The starting design was a 77-residue helical minibinder against the HSR domain of human Sp110 nuclear body protein.

Target sequence: MFTMTRAMEEALFQHFMHQKLGIAYAIHKPFPFFEGLLDNSIITKRMYMESLEACRNLIPVSRVVHNILTQLERTFNLSLLVTLFSQINLREYPNLVTIYRSFKRVGA

Starting design: GERQIRRRFRRYARQYRLPRRDREILGFFMEFMLSYFRRQMAAAGGTDRALSRRLTRQFAAALEEFAAKLRREHDAQ

Backbone model:
């Protein structure tokens, strides 16, 4: 019972780690990705400002995203996934759709 | 089946007085359960009633456990 909940959460976390690079490449522009993370308390204001500064300094957006997703591994929870695959993000980042679908296949 | 799991979602969201954000998180978790449920039933040919009942019980219990966890985490903030 409690084991199934933990097993599913662990499977989702493992899949997140495997898809992290693909997610980062799907995020081709900063807005509204970073704002969604900030507004849902997934990242701190400091992390938000550092990420935008990196983009202003012409670090590729996908690299900035990969770095922030790596930092978020330590605090991974389903709130991150809900935010990543929000309707707004799926609309603004169409390449996330196939990745979102792959999360639905976890544990098959 | 799926209808029972969705009914349990609504019940536990109310029972644990989950704020909107936590209901969204619980809903996300439920949708992955239902996706898994559908795949397991399809792999078994779609008619294994014992499997359906077993998965339904397990998922309902896991859903309640997750709702309780979300409530505890909210109260700890």
């Amino acid at each position: 019972m409690f084991t199934m909940t933990r097993a599913m959460e662990e499977a989702l976390f493992q899949h997140f780690m495997h898809q992290k690079l693909g997610i980062a490449y799907a995020i081709h522009k900063p807005f509204p990705f970073f704002e969604g993370l900030l507004d849902n308390s997934i990242i701190t204001k400091r992390m938000y400002m550092e990420s935008l500064e990196a983009c202003r300094n012409l670090i590729p957006v996908s690299r900035v995203v990969h770095n922030i997703l790596t930092q978020l591994e330590r605090t991974f929870n389903l709130s991150l996934l809900v935010t990543l695959f929000s309707q707004i993000n799926l609309r603004e980042y169409p390449n996330l759709v196939t990745i979102y679908r792959s999360f639905k296949r976890v544990g098959a | 089946g799926e209808r029972q799991i969705r009914r349990r979602f609504r019940r536990y969201a109310r029972q644990y007085r989950l704020p909107r954000r936590d209901r969204e998180i619980l809903g996300f978790f439920m949708e992955f359960m239902l996706s898994y449920f559908r795949r397991q039933m399809a792999a078994a040919g779609g008619t294994d009633r014992a499997l359906s009942r077993r998965l339904t019980r397990q998922f309902a219990a896991a859903l309640e456990e997750f709702a309780a966890k979300l409530r505890r985490e909210h109260d700890a903030q």

The binder met the target with its second and third helices. On helix 2, Ile25, Phe28, Phe29, Phe32 and Met33 covered a hydrophobic surface formed by target Met8, Leu12, Leu78, Leu81 and Val82, flanked by hydrogen bonds from binder Arg21 and Arg39. Helix 3 lay along the target's N-terminal residues, where binder Lys69 formed a salt bridge with target Glu9.

Each round mutated the best design so far, called the template, and was compared with it. All structures and binding effects here are computed estimates that only experiments could confirm.

## Round 1: Ala61Arg

Ala61Arg was evaluated, and this binder was predicted to bind about as strongly as the template. Alanine had touched target Met1, whereas arginine found no lasting partner, and binder Glu65 lost its hydrogen bond to target Thr5. Neither loss appeared to matter much, and the template was unchanged.

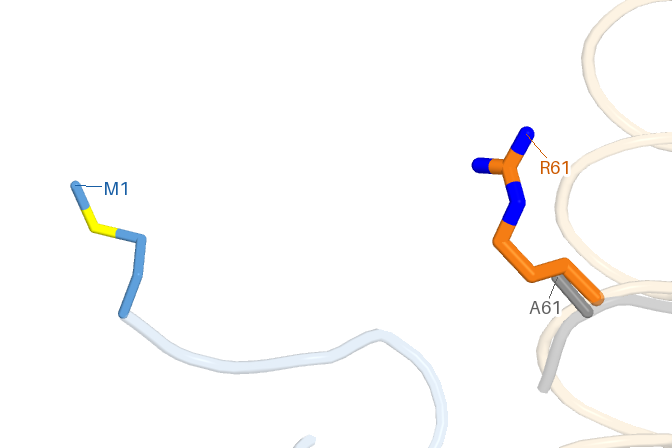
Ala61Arg beside target Met1, with the old side chain in gray, the new one in orange and the target in blue. In every panel, a dashed line is a polar contact in that particular model; a bond that most other predictions lack is treated as absent in the text.

## Round 2: Arg21Phe and Phe32Val

Introduced together, Arg21Phe and Phe32Val improved the predicted affinity, and the variant became the template. Phe21 gave up arginine's hydrogen bonds to target Ser79 and Thr83 and rested against target Asn40, Ser79 and Val82. Phe32 had covered target Met8 and Leu12, while the smaller valine only grazed target Leu12, Phe103, Lys104 and Val106. Neither mutation was tested alone, so the gain belonged to the pair.

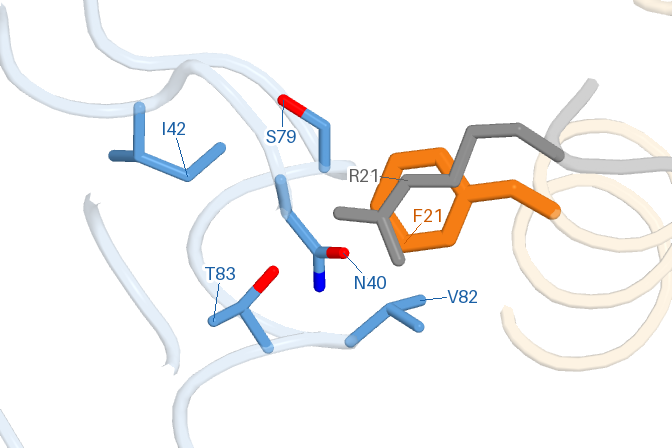
Arg21Phe among target Asn40, Ile42, Ser79, Val82 and Thr83.

## Round 3: Ser35Asn

The Ser35Asn variant was predicted to bind the target worse and was dropped. Asparagine kept serine's hydrogen bond to the backbone of target Lys104, but other contacts shifted. Although the binder gained contacts with target Met4 and Ala108, its Ile25 left target Leu78 and its Phe29 left target Met8. Looser hydrophobic packing may have been the cost.

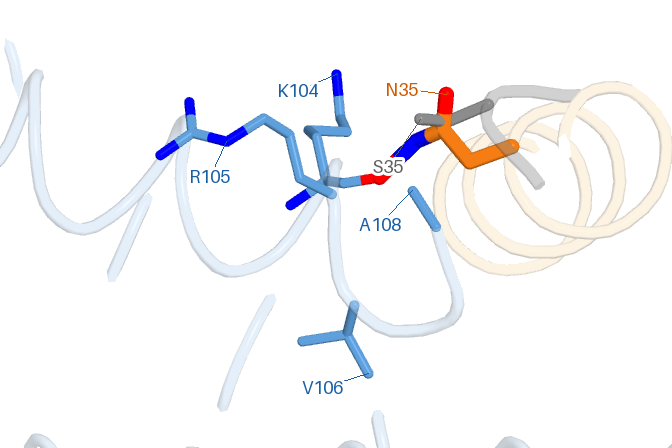
Ser35Asn beside target Lys104, Arg105, Val106 and Ala108.

## Round 4: Phe66Ser

Given Phe66Ser, the variant was expected to fall short of the template in binding. The ring had lain against target Thr5, Glu9 and Leu78, whereas serine scarcely reached Thr5. Binder Lys69 also lost its salt bridge, and binder Ala62 its backbone hydrogen bond to target Thr5. A small polar residue probably left this space underfilled, and phenylalanine was retained.

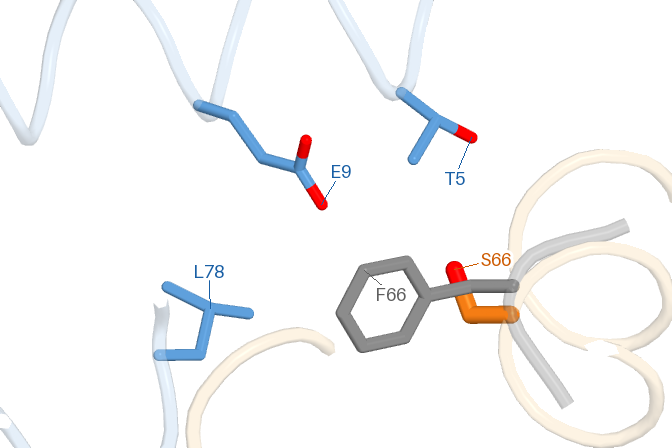
Phe66Ser facing target Thr5, Glu9 and Leu78.

## Round 5: Arg39Gln

The Arg39Gln variant was computed to bind about as strongly as the template. Arginine had hydrogen-bonded to the backbone of target Arg105, and glutamine bonded to that of target Ala108 instead. The target's C-terminal end seemed to accommodate either arrangement. Arginine stayed in the template.

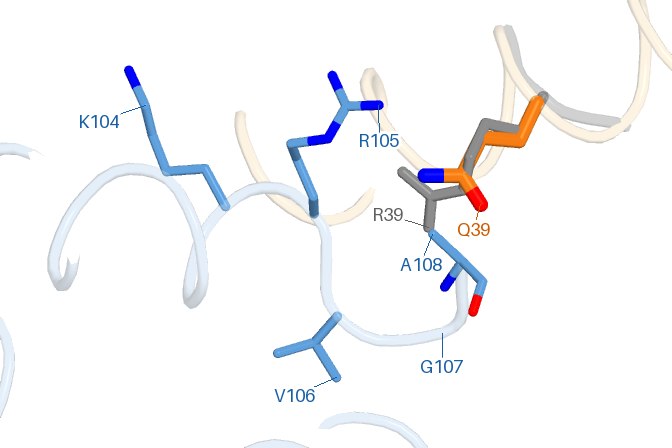
Arg39Gln along the target stretch from Lys104 to Ala108.

## Round 6: Glu31Thr

When Glu31Thr was applied, predicted binding stayed flat. Threonine sat against target Lys104, which glutamate had only brushed, but binder Phe21 lost contact with target Val82 and binder Phe28 with target Leu78. These changes may have offset one another, and the mutation was not kept.

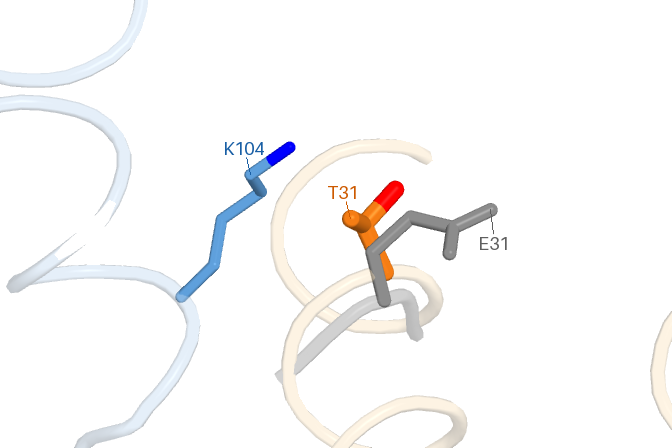
Glu31Thr next to target Lys104.

## Round 7: Ser35Trp and Phe59Tyr

Ser35Trp and Phe59Tyr were evaluated together, and this binder was predicted to bind far more weakly than the template. Tryptophan spread over target Lys104 through Ala108 but lacked serine's hydrogen bond. Tyr59 touched target Met4 and Met8, just as phenylalanine had. A poor fit of the bulky indole was plausible, though the pair did not isolate it. Both mutations were discarded.

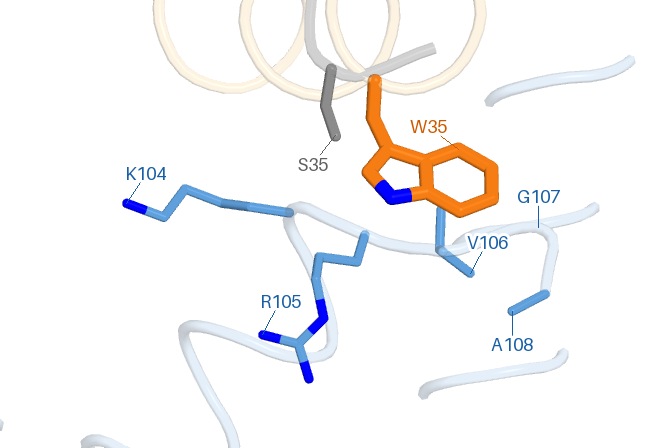
Ser35Trp beside the target segment from Lys104 to Ala108.

## Round 8: Ser35Tyr

Introduced alone, Ser35Tyr severely compromised the predicted affinity and was not kept. Tyrosine exchanged the hydrogen bond to the backbone of target Lys104 for contact with target Arg105, and binder Ala62 lost its backbone bond to target Thr5. Together with round 7, this suggested that an aromatic ring fitted poorly so near the target's backbone.

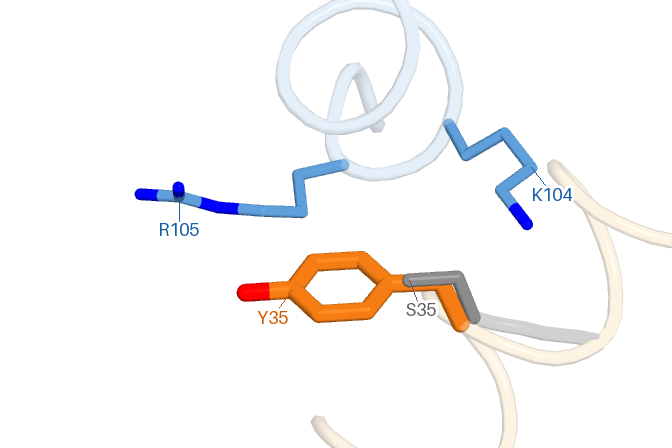
Ser35Tyr with target Lys104 and Arg105.

## Round 9: Phe66Met

Given Phe66Met, the variant was expected to surpass the template in binding, and it took that role. Methionine kept the contacts with target Thr5 and Glu9, though not with target Leu78 in this model, and binder Glu65 settled against Thr5. Unlike serine, methionine preserved hydrophobic bulk, and its flexible chain may have fitted more easily than a rigid ring.

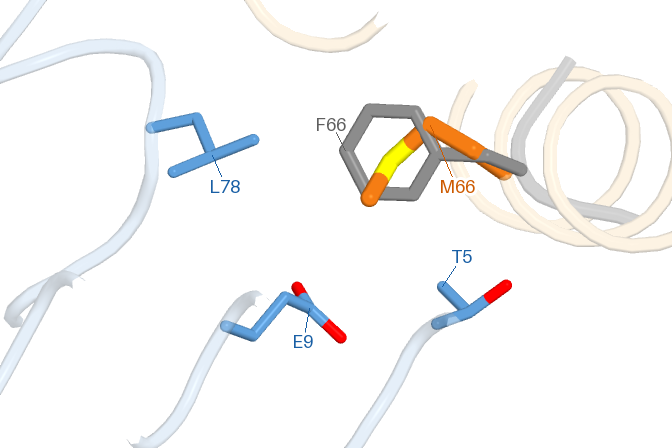
Phe66Met among target Thr5, Glu9 and Leu78.

## Round 10: Phe21Arg and Ala62Ser

The variant with Phe21Arg and Ala62Ser was predicted to bind about as strongly as the template. Arg21 recovered its hydrogen bonds to target Ser79 and Thr83. Ser62 kept alanine's backbone bond to target Thr5 and added bonds to target Thr3, Thr5 and the Met4 backbone. The extra bonds brought no net gain, perhaps because polar groups must shed water to form them. Neither mutation was adopted.

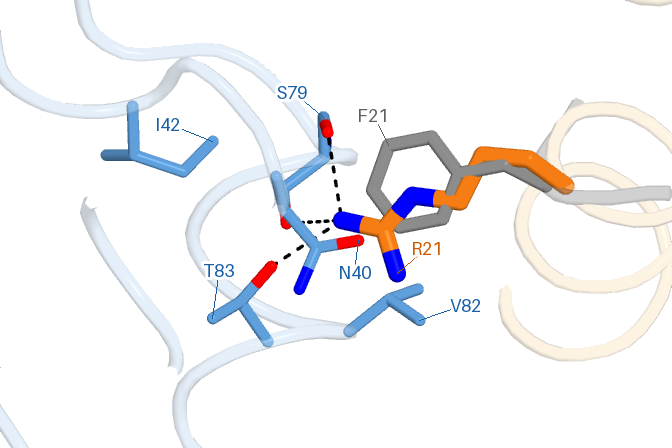
Phe21Arg near target Asn40, Ile42, Ser79, Val82 and Thr83.

## Round 11: Phe59Ile

When Phe59Ile was applied, predicted binding went up, and the variant became the template. Isoleucine made only light contact with target Met4, where phenylalanine had sat firmly. However, binder Met33 now reached target Met4 and binder Tyr36 reached target Met8. The smaller side chain may have let these helix 2 residues close in on the target.

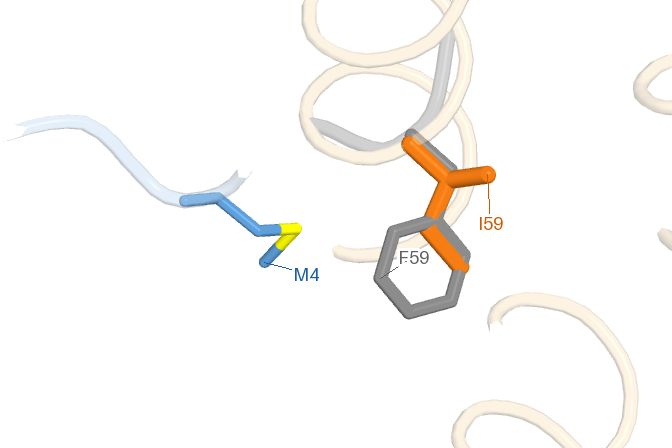
Phe59Ile beside target Met4.

## Round 12: Phe29Leu

Phe29Leu was evaluated, and this binder was predicted to bind more weakly than the template. Leucine still met target Met8 and Leu78 but no longer reached target Thr5, and binder Glu65 lost a hydrogen bond to target Thr3. The larger ring seemed better able to span this part of the surface, and it was retained.

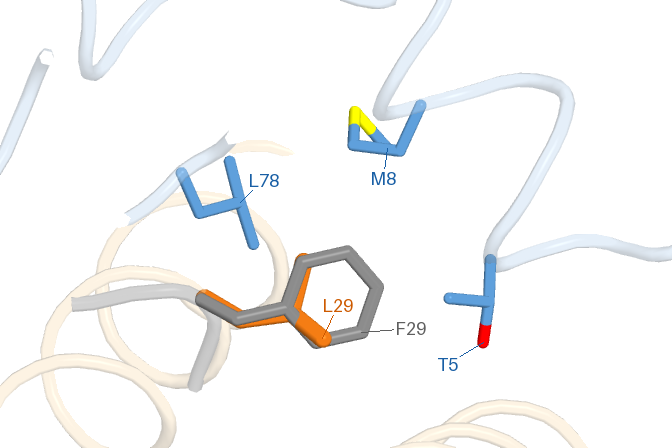
Phe29Leu facing target Thr5, Met8 and Leu78.

## Round 13: Glu31Trp and Val32Leu

Introduced together, Glu31Trp and Val32Leu slightly lowered the predicted affinity. Trp31 kept glutamate's contact with target Lys104 and added target Tyr100, which binder Phe28 lost. Leu32 touched target Leu12 but gave up valine's contact with target Met8. Either change could have caused the small decline, and neither was kept.

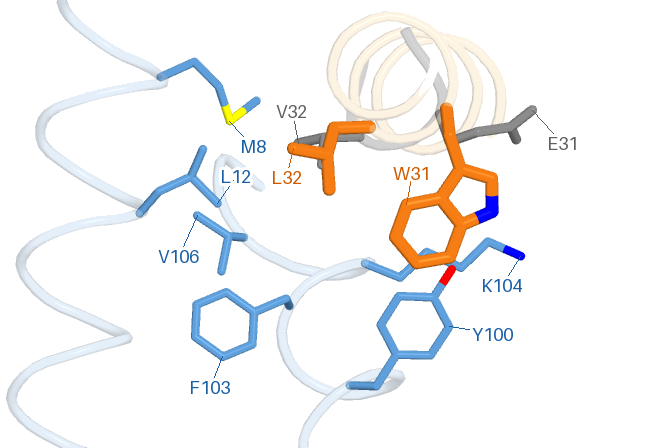
Glu31Trp and Val32Leu with target Met8, Leu12, Tyr100, Phe103, Lys104 and Val106.

## Round 14: Arg39Leu

The Arg39Leu variant was predicted to bind the target about as well as the template. Leucine rested on target Ala108 and could not make arginine's hydrogen bonds to the backbone of target Arg105 and Val106. As in round 5, arginine's bonds appeared to add little. The template was unchanged.

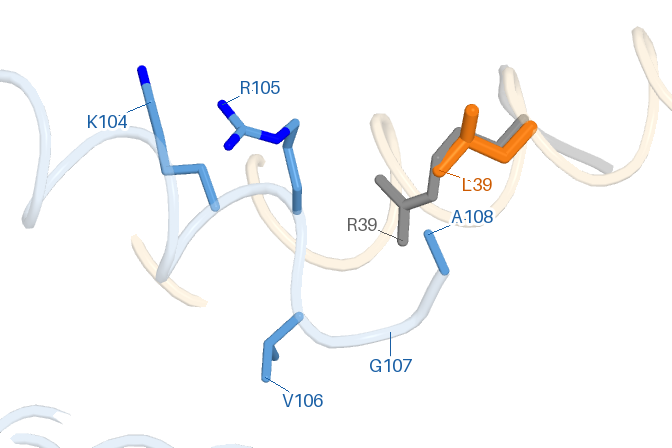
Arg39Leu along target Lys104 to Ala108.

## Round 15: Lys69Pro

Given Lys69Pro, the variant was expected to fall short of the template in binding and was set aside. Proline removed the salt bridge to target Glu9 and made no stable contact of its own. It also tends to disrupt helices, so the decline could have reflected the lost charge pair, strain in helix 3, or both.

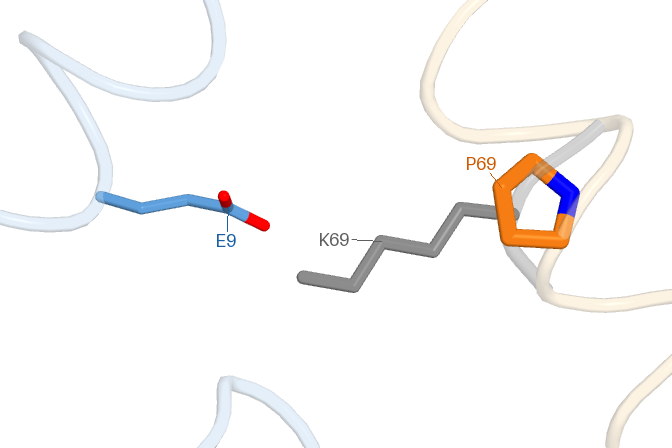
Lys69Pro opposite target Glu9.

## Round 16: Met33Leu

The Met33Leu variant was computed to bind about as strongly as the template. Leucine covered target Met4 and Met8 as methionine had, suggesting that either medium-sized hydrophobic side chain could serve here. Methionine stayed.

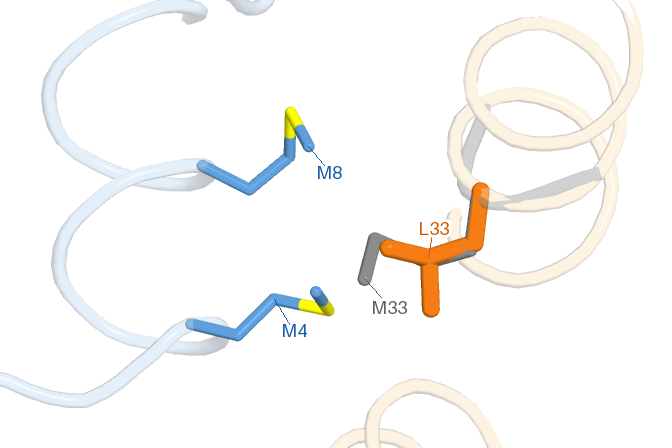
Met33Leu with target Met4 and Met8.

## Round 17: Met33Leu and Glu65His

When Met33Leu and Glu65His were applied, predicted binding stayed flat. Leu33 again preserved the contacts with target Met4 and Met8. His65 kept glutamate's hydrogen bond and packing with target Thr5 but lost both with target Thr3, which therefore seemed a dispensable partner. The pair was not carried forward.

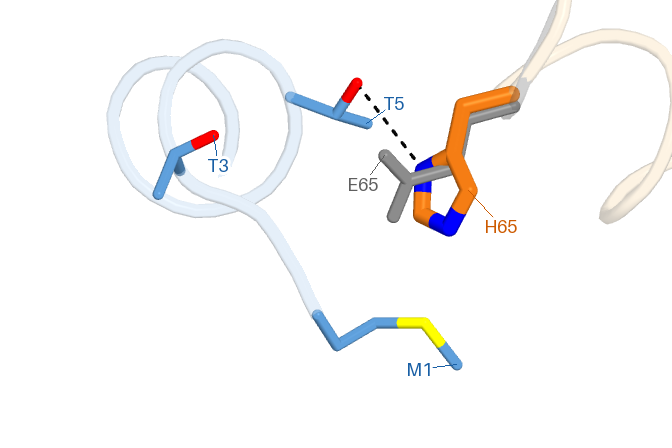
Glu65His near target Met1, Thr3 and Thr5.

## Round 18: Tyr36Phe

Tyr36Phe was evaluated, and this binder was predicted to bind about as strongly as the template. The ring stayed on target Met8 and also touched target Gly107, so the tyrosine hydroxyl appeared unnecessary. Tyrosine remained in the template.

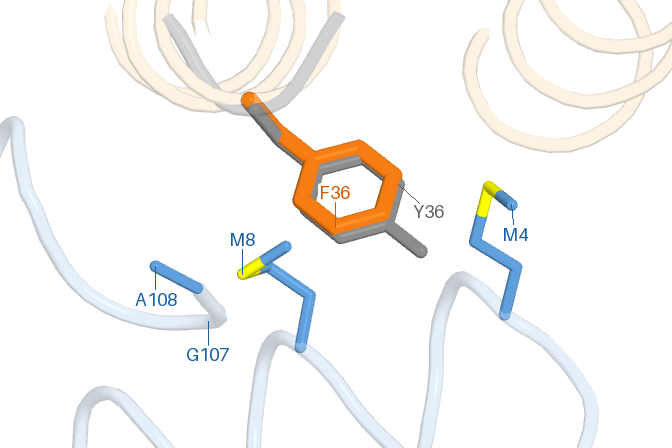
Tyr36Phe among target Met4, Met8, Gly107 and Ala108.

## Round 19: Ser35Gln

Introduced into the binder, Ser35Gln roughly conserved the predicted affinity and was not adopted. Glutamine lay against target Lys104 without serine's hydrogen bond, and binder Arg39 lost its bonds to the target backbone. Neither size alone nor loss of serine's bond therefore explained the earlier results at this position. Glutamine's flexibility may have allowed a fit unavailable to the shorter asparagine or the rigid rings.

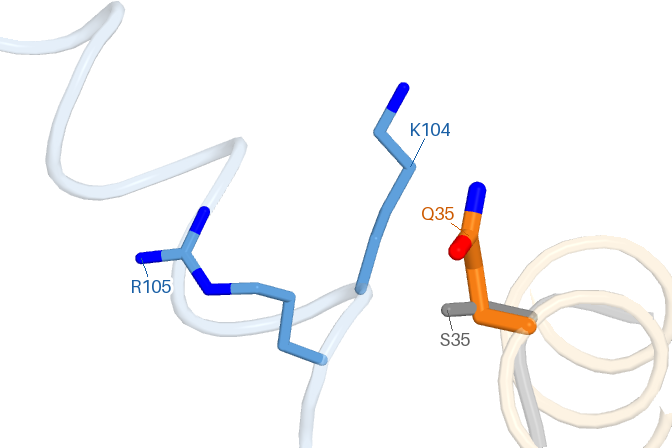
Ser35Gln beside target Lys104 and Arg105.

## The resulting design

The best design was the round 11 variant, which carried Arg21Phe, Phe32Val, Phe59Ile and Phe66Met. It was predicted to bind far better than the starting design, and its interface was modelled with confidence.

Final sequence: GERQIRRRFRRYARQYRLPRFDREILGFFMEVMLSYFRRQMAAAGGTDRALSRRLTRQIAAALEEMAAKLRREHDAQ

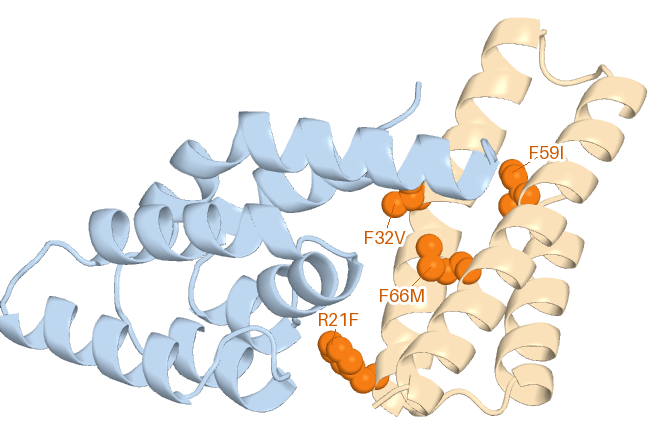
The final complex, with the target in pale blue, the binder in pale orange and the side chains that differ from the start as orange spheres.

## What the target wanted from a binder

The predictions favored a hydrophobic face on helix 2, with binder Ile25, Phe28, Phe29, Val32 and Met33 covering target Met4, Met8, Leu12, Leu78, Leu81 and Val82. Binder position 29 did better with phenylalanine than leucine, while 33 accepted methionine or leucine and 36 tyrosine or phenylalanine. Phe21 and Val32 were favored as a pair, although arginine at 21 did about as well alongside Ser62.

On helix 3, the predictions preferred isoleucine at 59 and methionine at 66 over phenylalanine, with binder Lys69 paired to target Glu9. Binder Ala62 and Glu65 hydrogen-bonded to target Thr5, and histidine could also make that bond from position 65. Position 39 tolerated charged, polar and hydrophobic side chains, and extra hydrogen bonds were no reliable route to better predicted binding.

The choices to avoid in the binder were serine at 66, proline at 69, and asparagine or especially an aromatic ring at 35, where the predictions favored serine or glutamine.